The target is a type II toxin-antitoxin system PemK/MazF family toxin from a Solirubrobacterales bacterium.

Target sequence: MIHRGGVYEAELPGAGPHPVVVLTREEAIPVLNSVTIALVTSTRRGHPAEVRLSGEQLDLHDESVINCDDLATVPKRLLGRSRGYLSVGELANLDRALRIALDLG

Starting minibinder sequence: KIKEKDLRRIIDRAVRRLIEKFPDADEKEWKELFRYIVKHVIAQGMDDEDEIRELTKEMVGSNYGGKLSEEVLERAAELMVDVIKEVRALQ

All structures and binding effects described here are computed, not measured.

The first trial applies A43I+S62T to the starting design, which serves as the template until a variant outperforms it. Binder Ala43, in helix 2, rests against target Glu26 and Glu27, while binder Ser62, in helix 3, touches target Tyr85 and hydrogen-bonds to its backbone. The variant is predicted to be a much weaker binder. It cannot be placed reliably on the target, perhaps because a branched side chain crowds one of these sites.

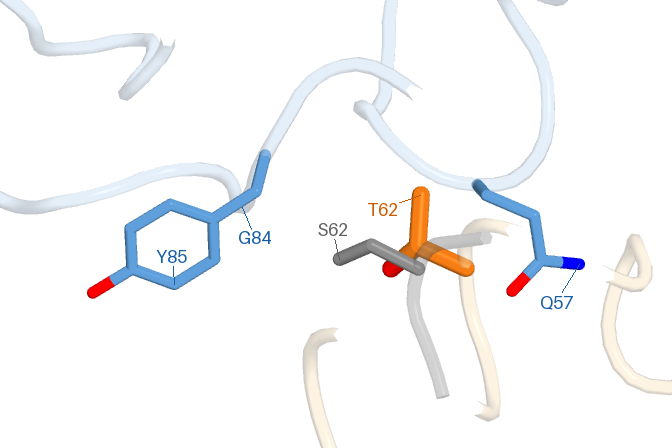
S62T beside target Gln57, Gly84 and Tyr85, with the old side chain gray, the new one orange and target residues blue. In every panel, a dashed line is a polar contact in that particular model; the text goes by what most predictions agree on, which may be fewer bonds.

In M46L+S62P, the binder's loop residue Met46, which touches target Met1, changes along with Ser62, the partner of target Tyr85. The pair greatly worsens predicted binding, and no dependable complex emerges. Proline lacks a backbone amide hydrogen and may disrupt helix 3, although its effect is not isolated.

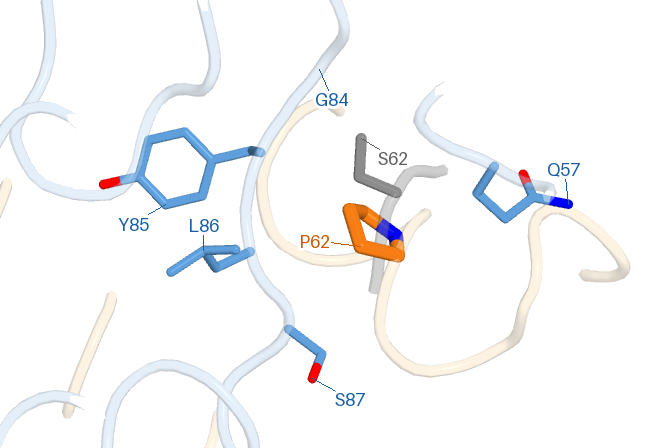
S62P near target Gln57 and Gly84 through Ser87.

E29V+A43F alters helix 2 at Glu29, which meets target Val88, and Ala43, next to target Glu26 and Glu27. The swaps are expected to make the binder stick far less tightly. Its placement becomes uncertain, possibly because a phenyl ring needs more room than the alanine site offers.

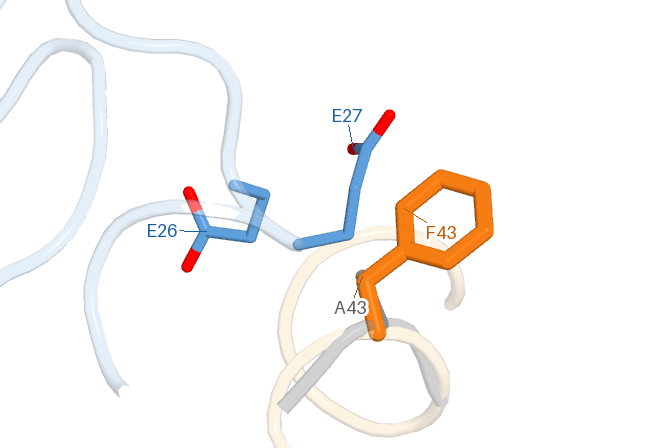
A43F with target Glu26 and Glu27.

A43Y+N63L replaces the same alanine together with Asn63 in helix 3, which contacts target Ser87 and hydrogen-bonds to the backbone of target Val88. This variant is by far the weaker binder in the prediction, with no trustworthy bound arrangement. Leucine's side chain cannot hydrogen-bond, and bulk at position 43 is again a suspect.

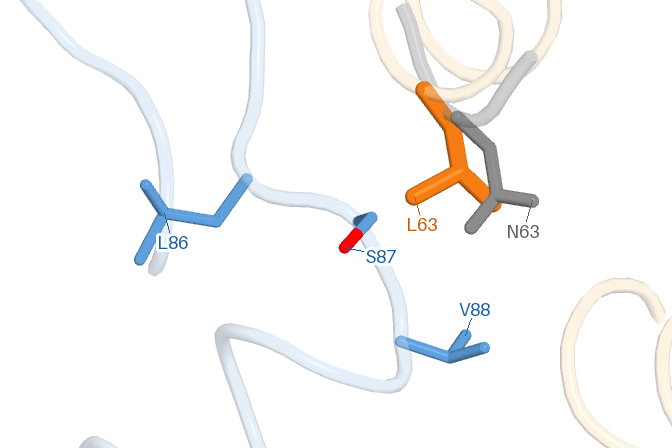
N63L, overlaid on the template's pose, with target Leu86, Ser87 and Val88.

Consider E29F+E32A, which removes two helix 2 glutamates lying against target Val88. Modelled binding falls sharply, and the new contacts cannot be assigned. Hydrophobic residues might seem suited to a valine, but the lost charges may matter to the helix or its orientation.

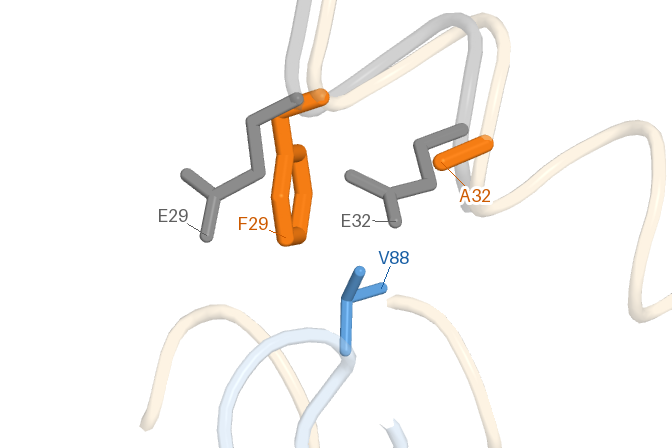
E29F+E32A around target Val88.

Q44R+G61A involves both helices. Binder Gln44, in helix 2, touches the target's Met1, Glu26 and Pro30 and hydrogen-bonds to its Glu26 and Ile2 backbone; binder Gly61, in helix 3, has no lasting contact. The binder is predicted to stick about as before, so the template stays. Arg44 keeps the glutamine's partners, forms a salt bridge with target Glu26 and adds a hydrogen bond to target His3, while Ala61 grazes target Gln57. Binder Met46 loses target Met1, which may offset some of the gain.

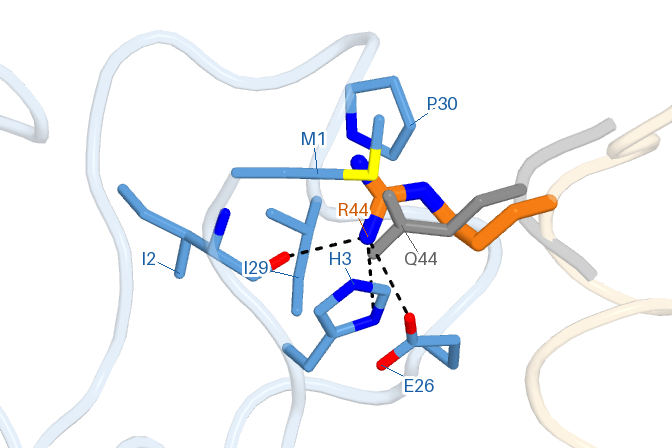
Q44R among target Met1, Ile2, His3, Glu26 and Pro30.

L33V+G61S shortens Leu33, a helix 2 residue resting on target Val88, and gives the unengaged Gly61 a side chain. The variant is the stronger predicted binder and becomes the template. Val33 still meets target Val88, and Ser61 only brushes target Gln57. These contacts do not explain the gain or show which swap supplies it.

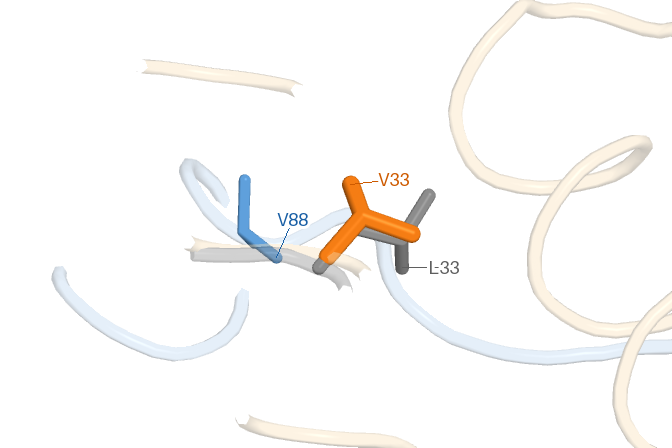
L33V next to target Val88.

Take Y36I+Q44M, both in helix 2. Binder Tyr36 lies against target Leu91, and binder Gln44 hydrogen-bonds to target Ile2 and Glu26. Computed binding worsens greatly. Met44 touches target Met1, His3 and Pro30 but makes neither bond, Ile36 merely skims target Val88 and Leu91, and binder His40 loses its bond to the target's Arg4 backbone. Nonpolar packing seems a poor substitute for this polar network.

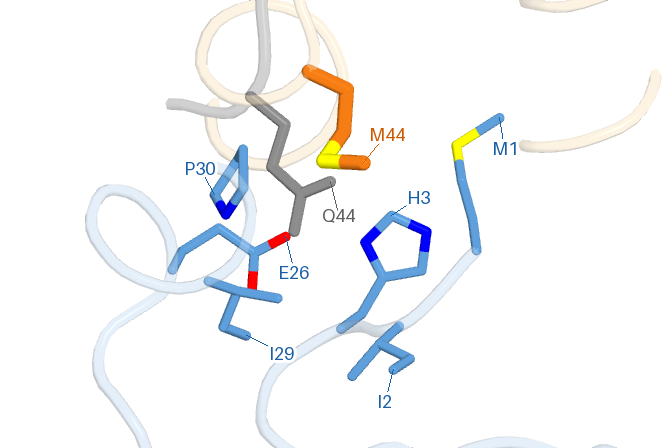
Q44M among target Met1, Ile2, His3, Glu26 and Pro30.

M59Y+S62Y puts aromatic rings at two helix 3 positions that contact target Tyr85. The binder is expected to hold far less tightly. Yet Tyr59 gains hydrogen bonds to the backbone of target Leu86 and Val88, and Tyr62 spreads across the target's Gln57, Arg83, Gly84 and Tyr85, bonding to its backbone at Arg83 instead of Tyr85. The added contacts may not repay the cost of fitting the rings or losing the serine's bond.

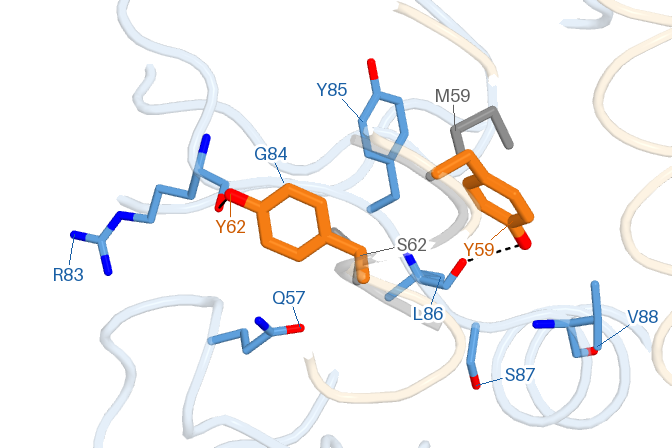
M59Y+S62Y along target Gln57 and Arg83 through Val88.

In H40R+M59L, the outgoing helix 2 histidine touches the target's His3 and Glu26 and bonds to its Arg4 backbone, while the methionine meets target Tyr85. The variant is computed to be the weaker binder. Arg40 keeps the backbone bond and forms a salt bridge with target Glu26, and Leu59 stays on target Tyr85. Lost packing, between position 40 and target His3 and between binder Met46 and target Met1, may outweigh the new bridge.

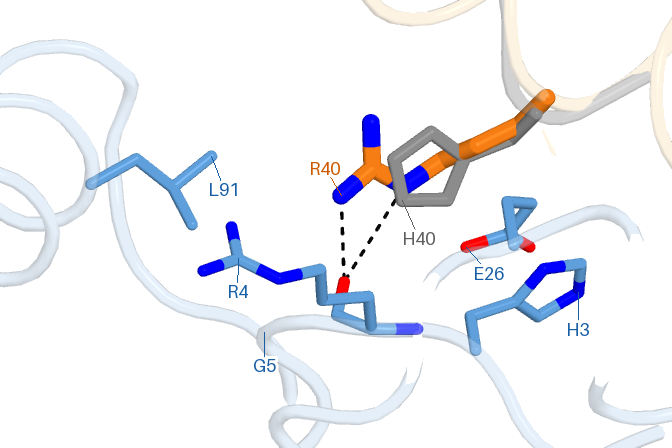
H40R with target His3, Arg4, Glu26 and Leu91.

Now consider H40K+Q44R, which places positive charges at two binder positions that both touch target His3 and Glu26. Predicted binding improves, and both swaps enter the template. Lys40 and Arg44 keep their bonds to the target backbone and each form a salt bridge with target Glu26, and Arg44 also bonds to target His3. Binder Ala43 and Met46 lose target Glu27 and Met1, respectively. Charge pairing plausibly helps, though Q44R brings no gain in its earlier pairing with G61A.

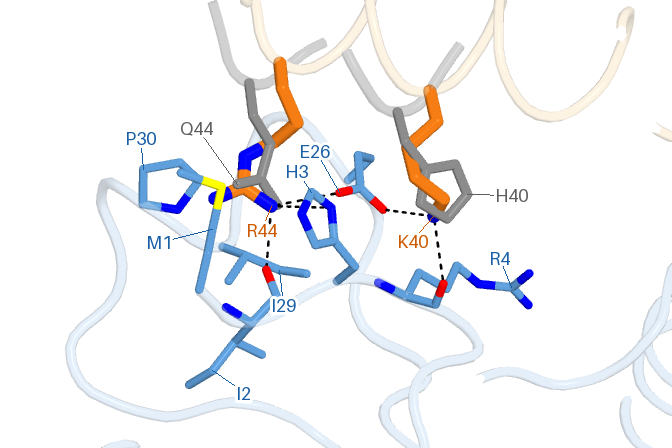
H40K+Q44R facing target Met1 through Arg4, Glu26 and Pro30.

E32K+L55G reverses the charge of binder Glu32, now just grazing target Val88, and strips the side chain from Leu55, which leans on target His3 from helix 3. Put simply, the modelled grip becomes much looser. No clear binding mode remains; glycine may both leave a gap and destabilize the helix.

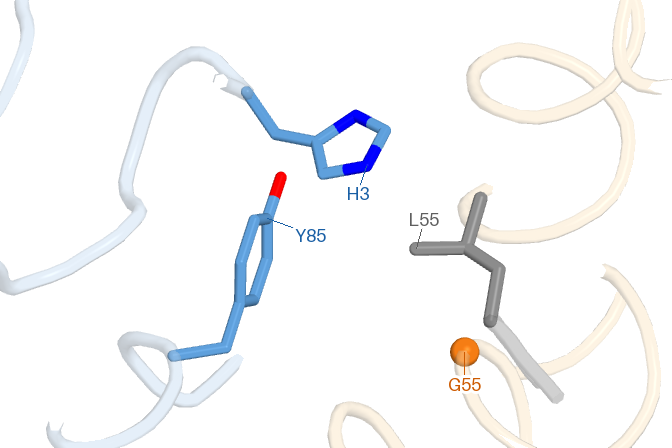
L55G near target His3 and Tyr85.

A43V+R44A enlarges binder Ala43, beside target Glu26, and truncates the arginine that bonds to target Ile2, His3 and Glu26. The result is a far weaker predicted binder. Val43 reaches target Glu26 and Glu27, but Ala44 retains only target Met1. Losing the arginine's network is the likeliest cause.

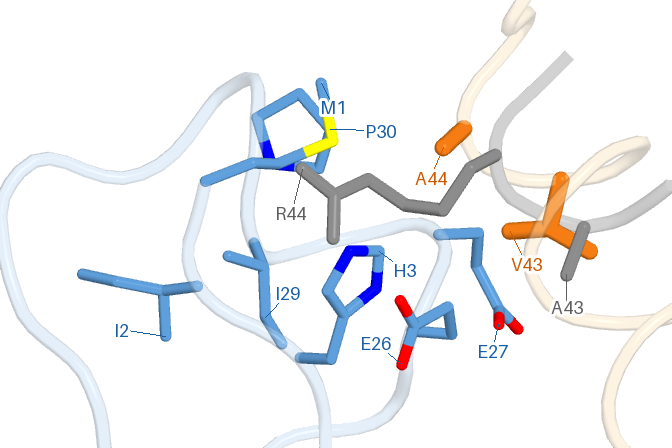
A43V+R44A with target Met1, Ile2, His3, Glu26 and Glu27.

E32D+K40E shortens the binder glutamate at the edge of target Val88 and replaces the lysine paired with target Glu26. It severely worsens expected binding and leaves the complex ill defined. Repulsion between binder Glu40 and target Glu26 is a reasonable inference.

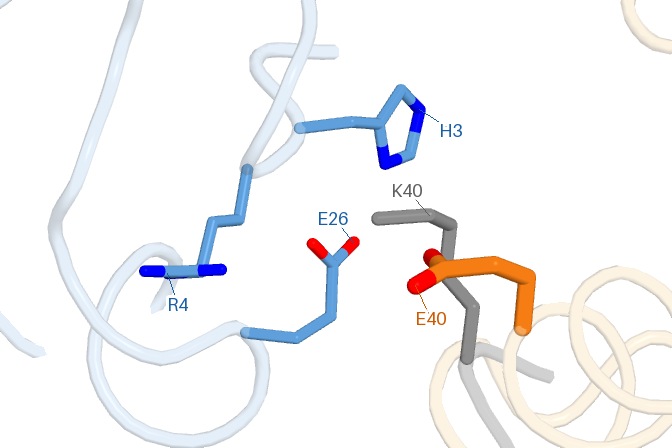
K40E beside target His3, Arg4 and Glu26.

R44M+L55W exchanges the arginine bridged to target Glu26 and the leucine against target His3. The binder is predicted to stick much less tightly. Trp55 still meets target His3, and Met44 touches target His3 and Glu26 without polar bonds. Binder Tyr36 gains target Val88, but binder Lys40 and Ala43 lose target His3 and Glu26, respectively. Position 44 again appears to need a hydrogen-bond donor.

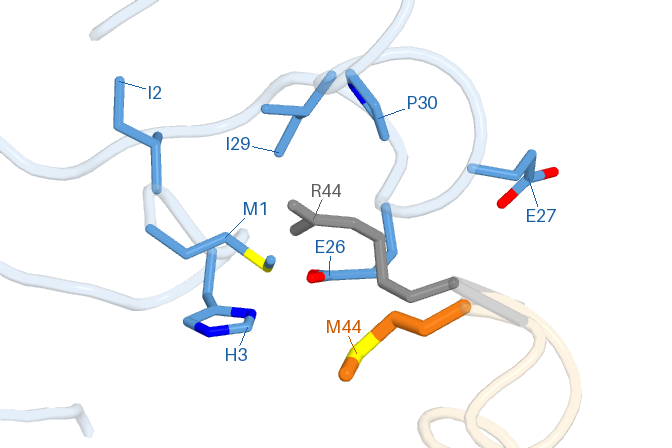
R44M among target Met1, Ile2, His3, Glu26 and Pro30.

E51D+L55R changes helix 3 where Glu51 lightly brushes target Met1 and Leu55 meets target His3. Against the template, it is much the weaker binder by computation, with no reliable position on the target. Arginine may be too long or too polar for the leucine's site.

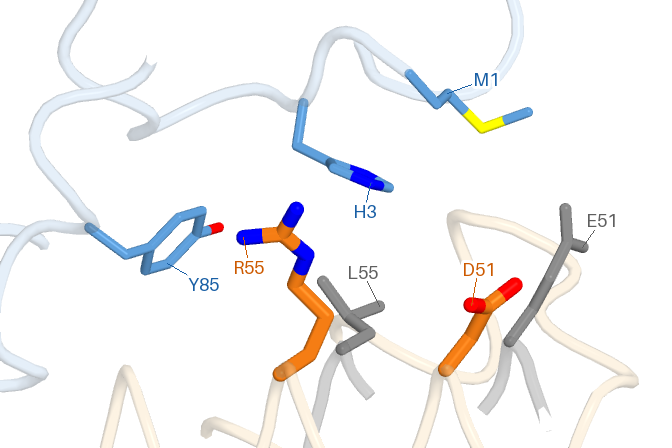
E51D+L55R near target Met1, His3 and Tyr85.

Consider Y36H+K40T. Binder Tyr36 and Lys40 both hydrogen-bond to the target's Arg4 backbone here; the tyrosine also touches target Leu91, and the lysine bridges to target Glu26. Predicted binding improves, making this variant the template. His36 stays on target Leu91, Thr40 rests against target His3 and Glu26, and binder Met59 regains target His3, but the backbone bonds and the lysine's salt bridge disappear. Smaller side chains may let the helices seat better, though the contacts leave the cause open.

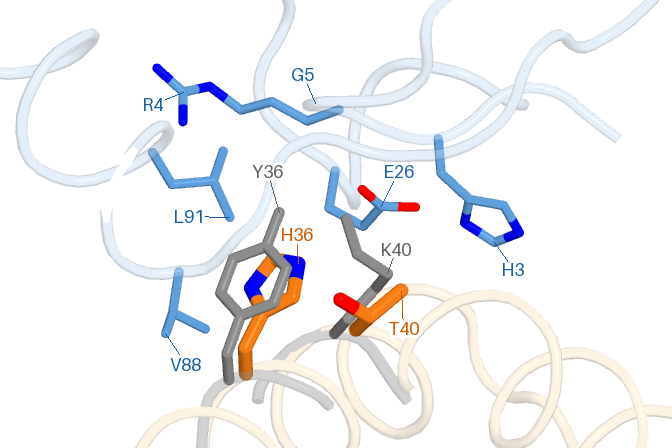
Y36H+K40T with target His3, Arg4, Glu26, Val88 and Leu91.

V33M+G66T lengthens binder Val33, which sits on target Val88, and replaces a loop glycine that skims target Gln57. The binder is expected to cling far less tightly. Met33 and Thr66 make only glancing contact with those respective partners, and binder Met59 loses target His3. Methionine may fit poorly, or threonine may restrict the loop.

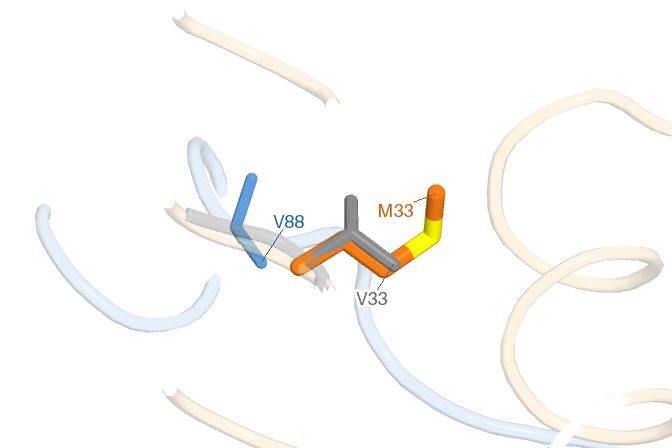
V33M next to target Val88.

E58Y+N63P alters helix 3 at Glu58, which lies against target Tyr85, and Asn63, which touches target Ser87 and bonds to the target's Val88 backbone. The variant is predicted to be a far weaker binder, and its contacts cannot be resolved. Proline removes the hydrogen-bonding side chain and may also distort the helix.

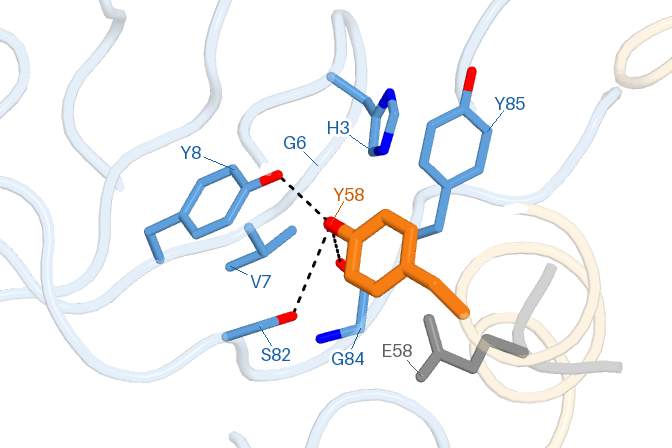
E58Y near target His3, Tyr8, Ser82 and Tyr85.

The best design overall carries L33V+Y36H+H40T+Q44R+G61S, with position 40 reaching threonine by way of lysine. It is predicted to bind far better than the starting design, through a confidently modelled interface.

Final sequence: KIKEKDLRRIIDRAVRRLIEKFPDADEKEWKEVFRHIVKTVIARGMDDEDEIRELTKEMVSSNYGGKLSEEVLERAAELMVDVIKEVRALQ

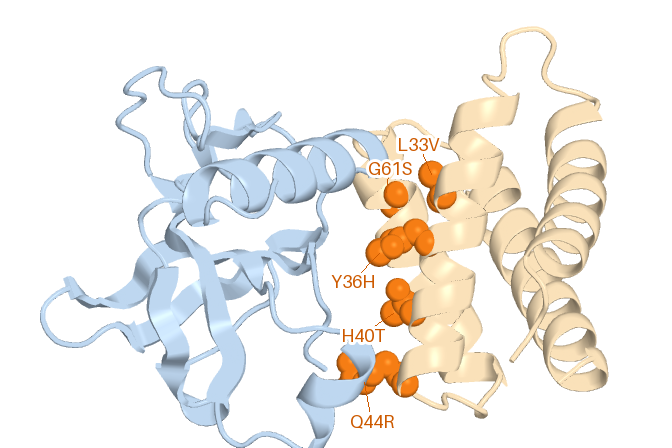
The final complex, with the target pale blue, the binder pale orange and side chains that differ from the start as orange spheres.

For this target, the predictions favor an interface carried by binder helices 2 and 3. On helix 2, they favor a long hydrogen-bond donor at position 44, where arginine engages the target's Ile2 backbone, His3 and Glu26. Position 40 needs no positive charge, as threonine serves against target His3 and Glu26 when paired with His36 on target Leu91. Alanine suits position 43, while Glu32 and a compact Val33 cover target Val88. On helix 3, the favored residues are hydrophobic Leu55 and Met59 at target His3, Glu58 joining Met59 at target Tyr85, and small, polar Ser62 and Asn63 bonding to the target backbone at Tyr85 and Val88.

Because every swap comes in a pair, single-position preferences remain inferences. Within that limit, the predictions argue against bulk at binder positions 43 and 62, nonpolar residues at 44, negative charge at 40, replacing Leu55, and proline in helix 3. They also caution that extra contacts alone need not strengthen modelled binding.